Scientist: The target is a GH18 domain-containing protein from the PVC group, with this sequence: MVMTWVPPYAIDKCRARLHEDIDGVGPKDALTHLALQFWLPTRAGGVEKTTRYGEISDATVIEFRDWAHQHGIRAMLCVYNSVNSWDWTLAQAGFAEHREEFARALVTEMERLGLDGIDIDLEGSGDFDSSKESYLTFIRDLAPRVHALKKQLTVDSFAYKWNAPNQTWWADLFPQVDGVNTMGYERIGAKAAEWRAYAAQKAAAGNNAAKLLIGVSGSKTDWLGNTAAEHMDWIAKDESVGVAIWDARFSAPYWQTAAAWKALARMRSGR

The starting minibinder is: MEVKDVSNMTEEEIKKYFMEMAQYMMNNPDKADEPEFIELTEQLKAQYIKGFEKYPDMKLTPAEQHKLYHVFNR

The two are predicted to dock like this:
């Protein structure tokens, strides 16, 4: 799996980058999943498009969907919980307080727009062990609904244990979902904290490595001696895991090369 | 936002500065790929790294860790 996101504040930039041809190859040849990060939970257990960065029309969603489908890419409804900051209470209104309503609302919105699945990007800060069971109960409720429609469910997870969802939840997530996207980014190298290192993430996934997508940065070039090229070299040599790129602006120079997209296109074909 | 040298700051001053950095970057996600913003955020990231080198046992709340991870590790 090769996944990226269109955030609500960079729609035009992501569109331009997704459509690029770089010496006969581009994102269209490599991506398997495109997540549209346009939706928030409501406190009443619904789901709505964000208006924080202006109106996002159904036509905009359909445009990205039709482009994705033209190139054999799954277009995903991404629900997240940031307005001015990441608000776990907004996420809990959905997955805990109004669980069944929220699951139905997500599926209804996905179907209304002809999307191919749901990506859960609900992120929390604080002691989350008390939220783990309600989050997992929500995923166990949502997954059968999505799969009955022959569609996919993915979740976005921290690679470490002190935010939510995290690596210690993966054993309970992998049975339900089609992919776990990690938020390790430019810190997957051997000098990273043990939890974020590529080898540690893969070891924690165990037999579920085929559902693990290693999160890499689309915008950073080098932090702590690791580059996008180094990240991709480790993933490409392994062939057992996917990749998740934040985000579809692909602004780092590595992503503006034909070599990057050829490597990912081989991963797409060999999966 | 001002780039400050953390070399002479206390642990509490560094945490406060880190929270200011994180909030500034979170308020400007549309600028993340702009050259002048990237230059600024790389300078802020250098001070973030230097702060942990000075205080390697710095204790952060999960909320503080989430903000810093989200802006400097993504």
């Amino acid at each position: 799996m090769v996944m990226t996101w269109v955030p609500p504040y960079a729609i035009d930039k992501c569109r331009a980058r997704l459509h690029e041809d770089i010496d006969g190859v581009g994102p269209k040849d490599a991506l398997t999943h495109l997540a549209l990060q346009f939706w928030l939970p409501t406190r009443a257990g619904g789901v709505e498009k964000t208006t924080r960065y202006g109106e996002i029309s159904d036509a905009t969603v359909i445009e990205f969907r039709d482009w994705a489908h033209q190139h054999g890419i799954r277009a995903m409804l991404c629900v997240y919980n940031s307005v001015n900051s990441w608000d776990w209470t907004l996420a809990q209104a959905g997955f805990a307080e109004h669980r069944e309503e929220f699951a139905r609302a997500l599926v209804t919105e996905m179907e209304r727009l002809g999307l191919d699945g749901i990506d859960i990007d609900l992120e929390g800060s604080g002691d989350f062990d008390s939220s783990k069971e309600s989050y997992l109960t929500f995923i166990r409720d949502l997954a059968p609904r999505v799969h009955a429609l022959k569609k996919q469910l993915t979740v976005d997870s921290f690679a470490y244990k002190w935010n939510a969802p995290n690596q210690t939840w993966w054993a309970d997530l992998f049975p339900q979902v089609d992919g776990v996207n990690t938020m390790g980014y430019e810190r997957i190298g051997a000098k990273a904290a043990e939890w974020r290192a590529y080898a540690a993430q893969k070891a924690a996934a165990g037999n579920n490595a085929a559902k693990l997508l290693i999160g890499v940065s689309g915008s950073k070039t080098d932090w702590l001696g690791n580059t996008a090229a180094e990240h991709m070299d480790w993933i490409a040599k392994d062939e057992s895991v996917g990749v998740a790129i934040w985000d579809a602006r692909f602004s780092a120079p590595y992503w503006q090369t034909a070599a990057a997209w050829k490597a990912l296109a081989r991963m797409r074909s060999g999966r | 936002m001002e780039v400050k040298d953390v070399s002479n700051m206390t642990e509490e001053e560094i945490k406060k500065y880190f929270m200011e950095m994180a909030q500034y970057m979170m308020n400007n996600p549309d600028k993340a790929d702009e050259p002048e913003f990237i230059e600024l955020t790389e300078q802020l990231k250098a001070q973030y790294i230097k702060g942990f080198e000075k205080y390697p046992d710095m204790k952060l709340t999960p909320a503080e860790q989430h903000k810093l991870y989200h802006v400097f590790n993504r």

All structures here are generated by a model, and the effects on binding are predicted from them, not measured.

With the starting binder as the template, what does D30K+P62F do?

Colleague: It ranks worse. In the template, loop residue D30 rests against target Y9, and P62 in helix 3 against target G126. The replacements reverse a charge at one site and add a bulky ring at the other. The mutant cannot be placed reliably on the target, so contacts cannot tell us which matters.

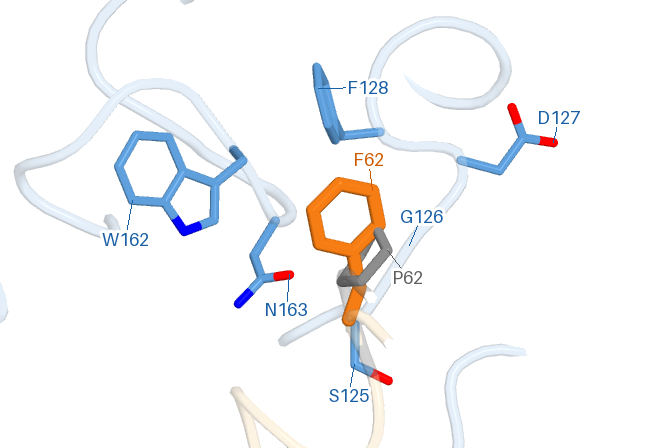
Binder replacement P62F near target S125, G126 and F128, with the old side chain in gray, the new one in orange and target residues in blue. Throughout, dashed lines are the polar contacts of just the one model drawn; only those that persist from model to model count as bonds in the text.

Scientist: What about D30S+R74K?

Colleague: The ranking is essentially unchanged, and the template stays. Binder S30 still lies against target Y9 and adds a backbone hydrogen bond to target K13. At the binder's end, K74 leans on target Y185 and W246 just as arginine does. Both side chains are long and positive, which may explain the tolerance.

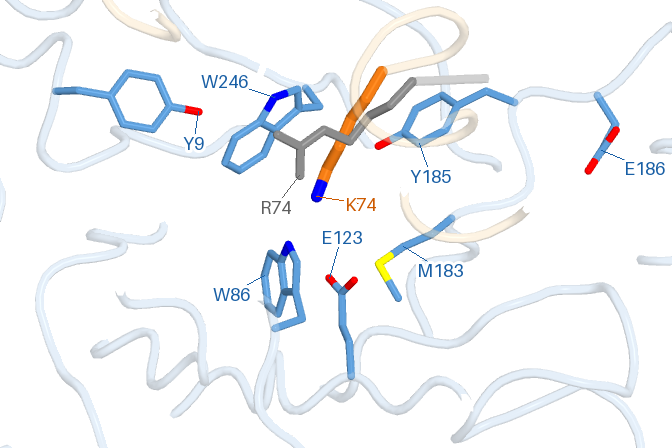
Binder replacement R74K with target Y185 and W246.

Scientist: How does A32M+E42D fare?

Colleague: It comes out about level, so neither replacement is kept. Binder A32 only grazes target R249, and the longer methionine merely brushes target S219 and R249. In helix 2, D42 turns a marginal contact with target K220 into a salt bridge, but that pairing brings no evident benefit to this mutant.

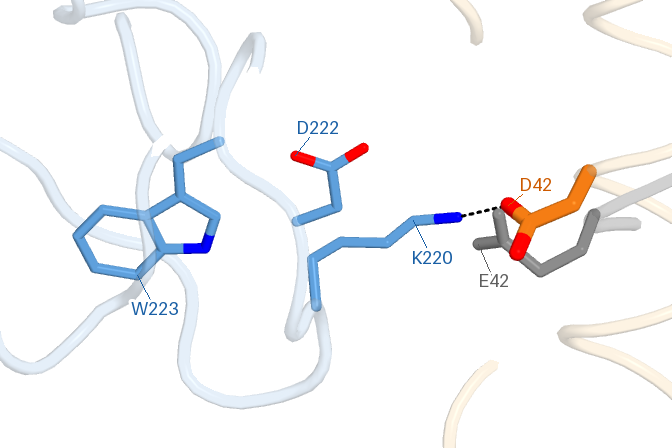
Binder replacement E42D near target K220, D222 and W223.

Scientist: And M26N+D30Y+N73R?

Colleague: That is a large predicted loss. The template sets M26, in helix 1, against target S85 and D30 against target Y9, while N73 in helix 3 skims a patch including target E186, R187 and R196. Those arginines might repel another arginine, but the mutant has no dependable modelled position, and any of the replacements could be responsible.

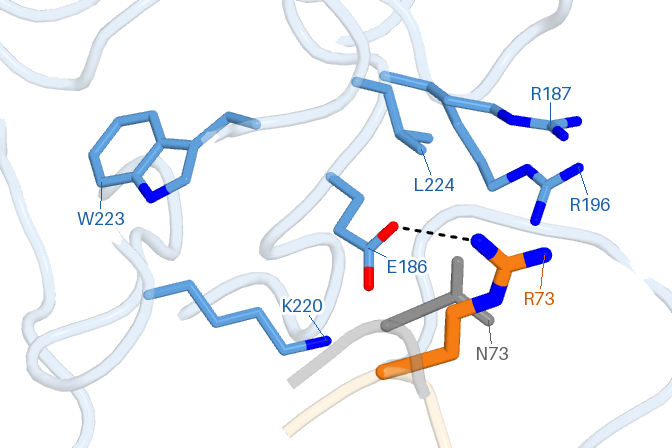
Binder replacement N73R near target E186, R187 and R196.

Scientist: What happens with P29S+R74A?

Colleague: This mutant ranks worse. Binder P29 nestles against target Y9 and Y53, with a backbone hydrogen bond to target R249, and binder R74 lies against target Y185 and W246. Serine and alanine offer those rings less nonpolar surface. That is a plausible cost, though the mutant's placement is too uncertain to confirm it.

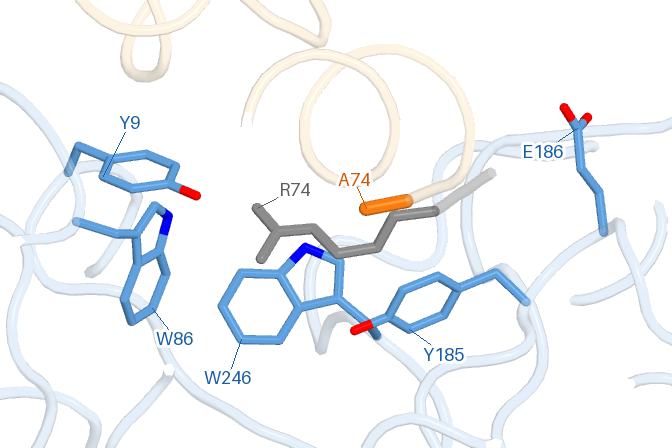
Binder replacement R74A with target Y9, Y185 and W246.

Scientist: What does A32N+N73Y give?

Colleague: A predicted gain, and it becomes the template. Binder N32 hydrogen bonds to target R249, which alanine hardly reaches. Binder Y73 settles against target E186 and R187, where asparagine makes only glancing contact. An amide can accept a hydrogen bond from arginine, and a broad ring can lie along charged side chains, so either replacement or both may help.

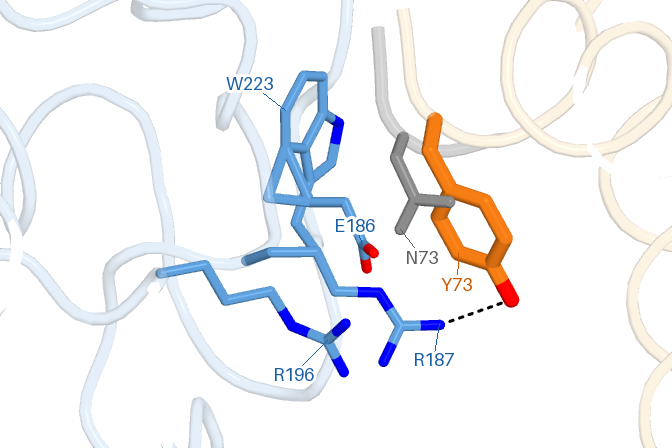
Binder replacement N73Y beside target E186 and R187.

Scientist: How about M26R+A63L+Y73R?

Colleague: It ranks far worse, with no trustworthy arrangement of the complex. It replaces the methionine against target S85, enlarges an alanine at the edge of target S125, and removes the ring lying on target E186 and R187. Both mutants with binder R73 fare badly, which fits repulsion by the target's arginines, but both also change binder M26, so the cause remains open.

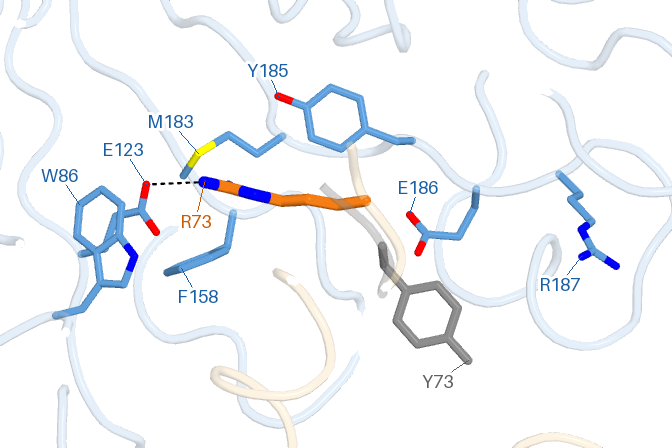
Binder replacement Y73R with target Y185, E186 and R187.

Scientist: Where does M25S+P62G land?

Colleague: It ranks better, and both replacements enter the template. Binder position 25 has no lasting target contact as either residue. P62 presses on target S125 and G126, whereas glycine only brushes target S125 and N163. Elsewhere, binder I38 gains contact with target S219. Removing the rigid proline may let the binder settle differently, though the local contacts do not explain the gain and M25S may contribute.

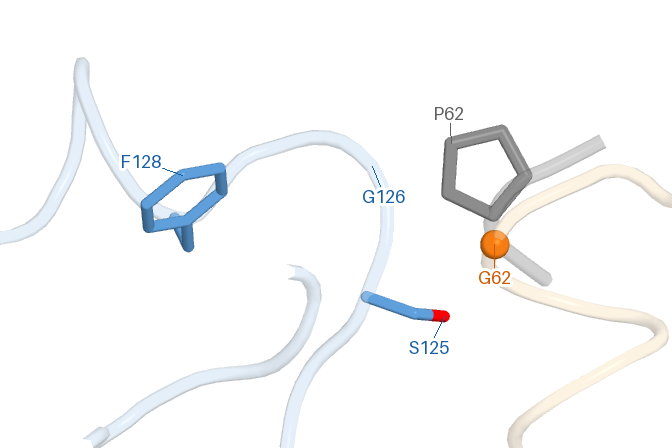
Binder replacement P62G near target S125, G126 and F128.

Scientist: What is the outcome for N32F+D33F?

Colleague: The predicted loss is large. In the template, N32 hydrogen bonds to target R249, while D33 forms salt bridges with target K13 and R249 and a hydrogen bond with target S251. Phenylalanine side chains can supply none of those bonds. No convincing bound position emerges, which suggests that this loop needs polar partners for the target's positive patch.

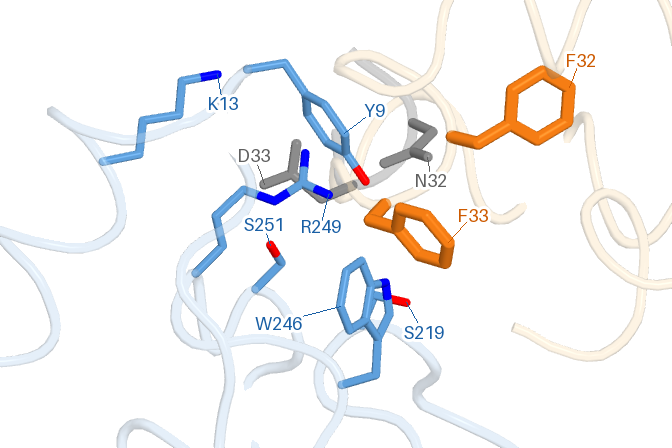
Binder replacements N32F+D33F near target K13, R249 and S251.

Scientist: And for L44Q+A46K?

Colleague: That mutant ranks far worse. Neither helix 2 position holds a steady target contact before or after, yet the binder shifts. Its M26 leaves target S85, its P35 takes over from P29 on target Y9 and Y53, and its E34 gains a salt bridge with target R249. The replacements may disturb how the binder's helices fit together, altering the interface indirectly.

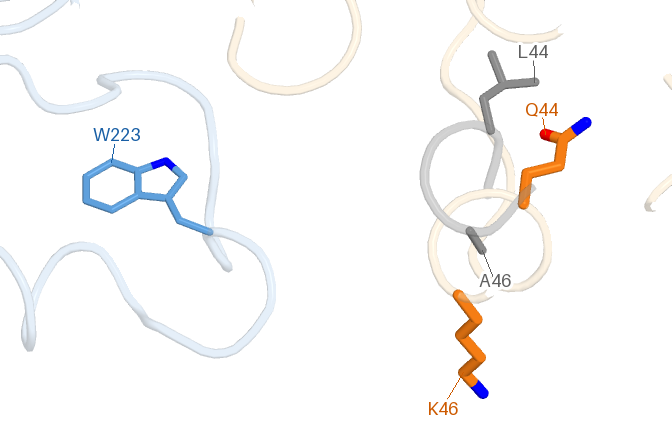
Binder replacements L44Q+A46K with target W223.

Scientist: How does D33E+E42R compare with the template?

Colleague: It shows a large predicted loss. Binder E33 keeps the salt bridge to target R249, but loses the bridge to target K13 and the hydrogen bond to target S251, and sits near the negative target D247. Binder R42 gives up a faint contact with target D222. Binder D30 and E34 also lose their bonds to target K13, and binder I38 leaves target S219. Glutamate may be too long for this site despite having the same charge, although E42R could share the blame.

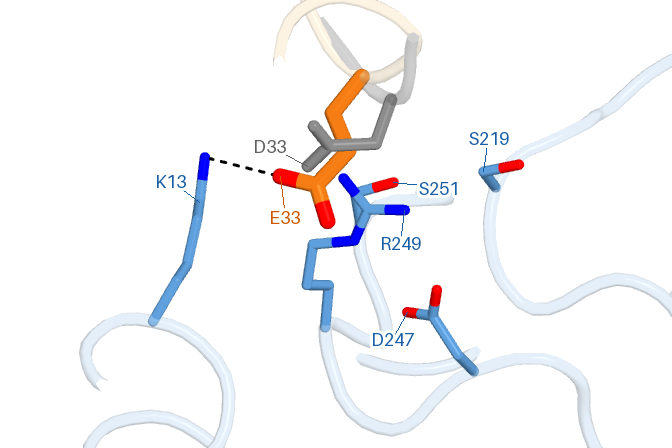
Binder replacement D33E among target K13, D247, R249 and S251.

Scientist: What about N32G+E42D?

Colleague: It ranks worse. Binder G32 loses the hydrogen bond to target R249, and D42 loses the light touch on target D222. Binder D30 picks up contact with target Y9, but that does not compensate. Since E42D also appears in a mutant with unchanged ranking, losing asparagine is the likelier cause, though that comparison involves a different template.

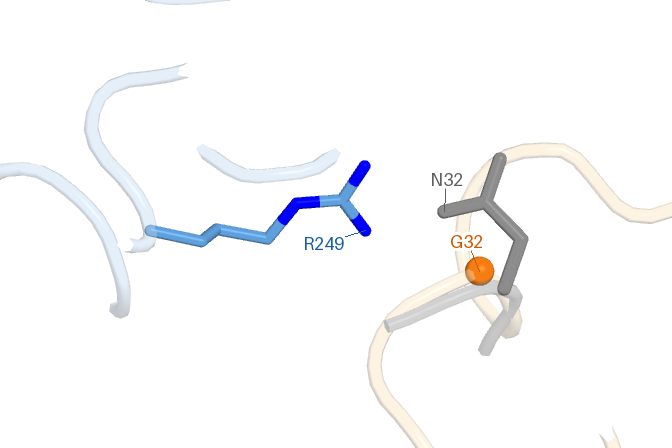
Binder replacement N32G beside target R249.

Scientist: What does E34K+Q43K do?

Colleague: The result is a large predicted loss. Binder E34 forms a salt bridge with target K13, while binder Q43 has no persistent partner on the target. Lysine at 34 would put positive charge opposite positive charge. That is only an inference, because the mutant's position is unresolved and the replacements come together.

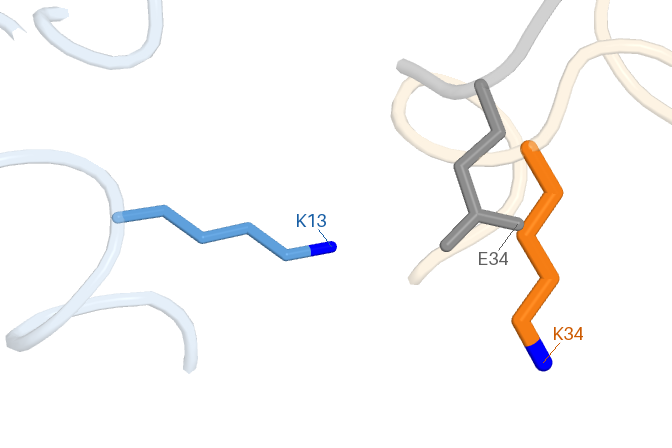
Binder replacement E34K beside target K13.

Scientist: How does I38N+H66N turn out?

Colleague: It ranks worse than the template. Binder I38 rests on target S219 and K220, and asparagine substitutes hydrogen bonds to that serine's backbone and to the lysine. Binder H66 fits against target W86, E123 and F158 and hydrogen bonds to the glutamate, whereas N66 scarcely reaches them. Histidine offers both a ring and a polar group, and losing that combination may outweigh the new bonds at 38.

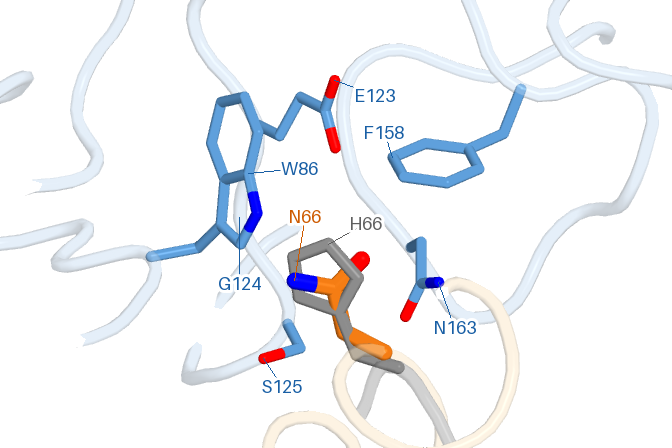
Binder replacement H66N among target W86, E123 and F158.

Scientist: And M26Q+P29I?

Colleague: That is a predicted gain, and the template takes both. Binder Q26 trades methionine's contact with target S85 for a hydrogen bond to target Y53 and contact with target N84. Binder I29 keeps nonpolar surface against target Y9 and Y53, while the backbone hydrogen bond to target R249 passes from binder position 29 to D30. A polar partner and a nonpolar one may together suit these tyrosines.

More distant changes are mixed. Binder R74 gains a hydrogen bond to target Y9 but loses a salt bridge with target D121, binder Q65 loses its hydrogen bond to target W162, and binder E42 approaches the similarly charged target E186.

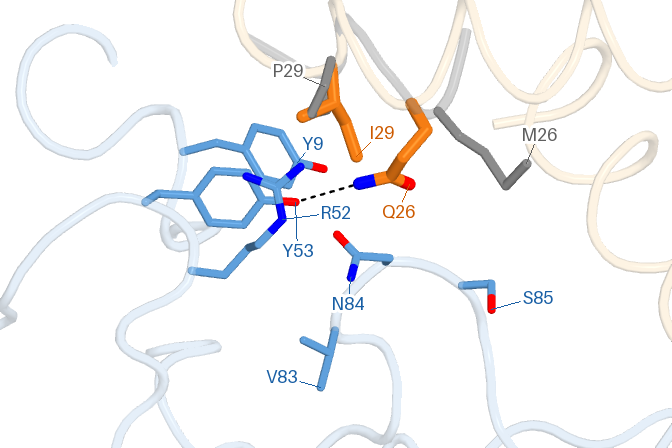
Binder replacements M26Q+P29I near target Y9, Y53, N84 and S85.

Scientist: What comes of I29Y+H70N+Y73E?

Colleague: A predicted loss. Binder Y29 keeps target Y9 and makes hydrogen bonds to target W86 and, by a backbone contact, R249, but leaves target Y53. Binder H70 lies on target W86 and hydrogen bonds to it and to target E123, while N70 hardly meets either. Binder E73 forms salt bridges with target R187 and R196, but brings negative charge near target E186, where tyrosine makes close contact. The hydrogen bonds from binder Q26 to target Y53 and binder R74 to target Y9 also vanish. The new bonds apparently fail to offset these costs, and no single replacement can be blamed.

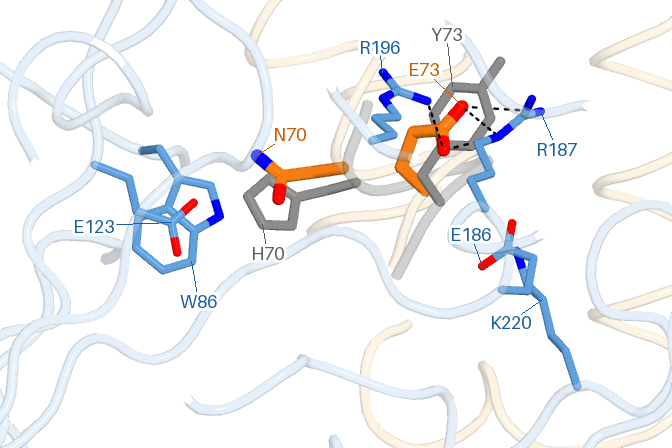
Binder replacements H70N+Y73E near target W86, E123, E186, R187 and R196.

Scientist: How does M21I+Q65G+R74S fare?

Colleague: It ranks better, and all three are kept. Binder position 21 has no steady target contact either way, and G65 gives up glutamine's contact with target W162. Binder R74 hydrogen bonds to target Y9 and leans on target W246, whereas S74 sits against target Y185 with a backbone hydrogen bond to target K220.

Binder E42 no longer sits close to target E186, but the hydrogen bonds from binder D30 to target R249 and binder H70 to target W86 disappear. A reseated chain end might help, though the contacts do not clearly account for the gain.

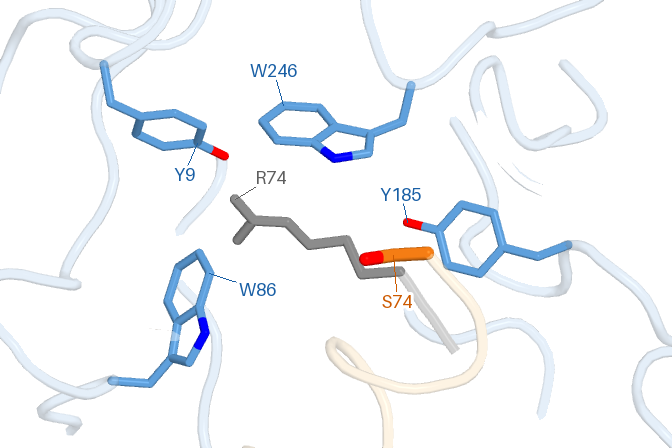
Binder replacement R74S with target Y9, Y185 and W246.

Scientist: Which design is best overall?

Colleague: The one carrying M21I+M25S+M26Q+P29I+A32N+P62G+Q65G+N73Y+R74S. It ranks far better than the starting binder, and its interface is predicted with confidence. Its sequence is: MEVKDVSNMTEEEIKKYFMEIAQYSQNNIDKNDEPEFIELTEQLKAQYIKGFEKYPDMKLTGAEGHKLYHVFYS

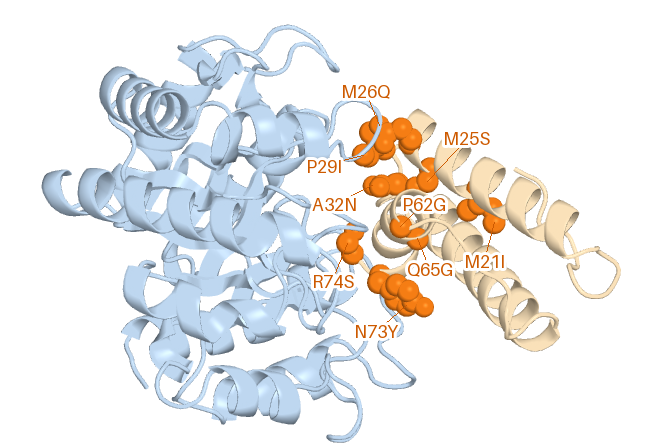
The whole final complex, with the target in pale blue, the binder in pale orange and side chains that differ from the start as orange spheres.

Scientist: So what does this target want from a binder?

Colleague: The predictions favor a polar, acidic loop facing target K13 and R249. On the binder, that means a short acid at 33 reaching both, an acid at 34 for the lysine, and a hydrogen bonding amide at 32 for the arginine. Nearby, they favor nonpolar I29 against target Y9 and Y53, with Q26 hydrogen bonding to the latter, and nonpolar I38 against target S219 and K220.

Along helix 3, they favor rings with polar groups. Binder H66 and H70 lie on target W86 and hydrogen bond to target E123, and binder Y73 covers target Y185 and E186. Binder Y69 sits among target F158, Y160 and Y185, although no mutant tests it. Small residues are accommodated at binder positions 62, 65 and 74.

Because every mutant combines replacements, the preferences at individual positions are inferred. With that limit, the predictions favor avoiding bulky nonpolar rings at binder positions 32 and 33, a longer acid at 33, positive charge at 34 or 73, and shorter side chains in place of H66 and H70. They also favor preserving binder L44 and A46, which may support the interface without steadily touching the target.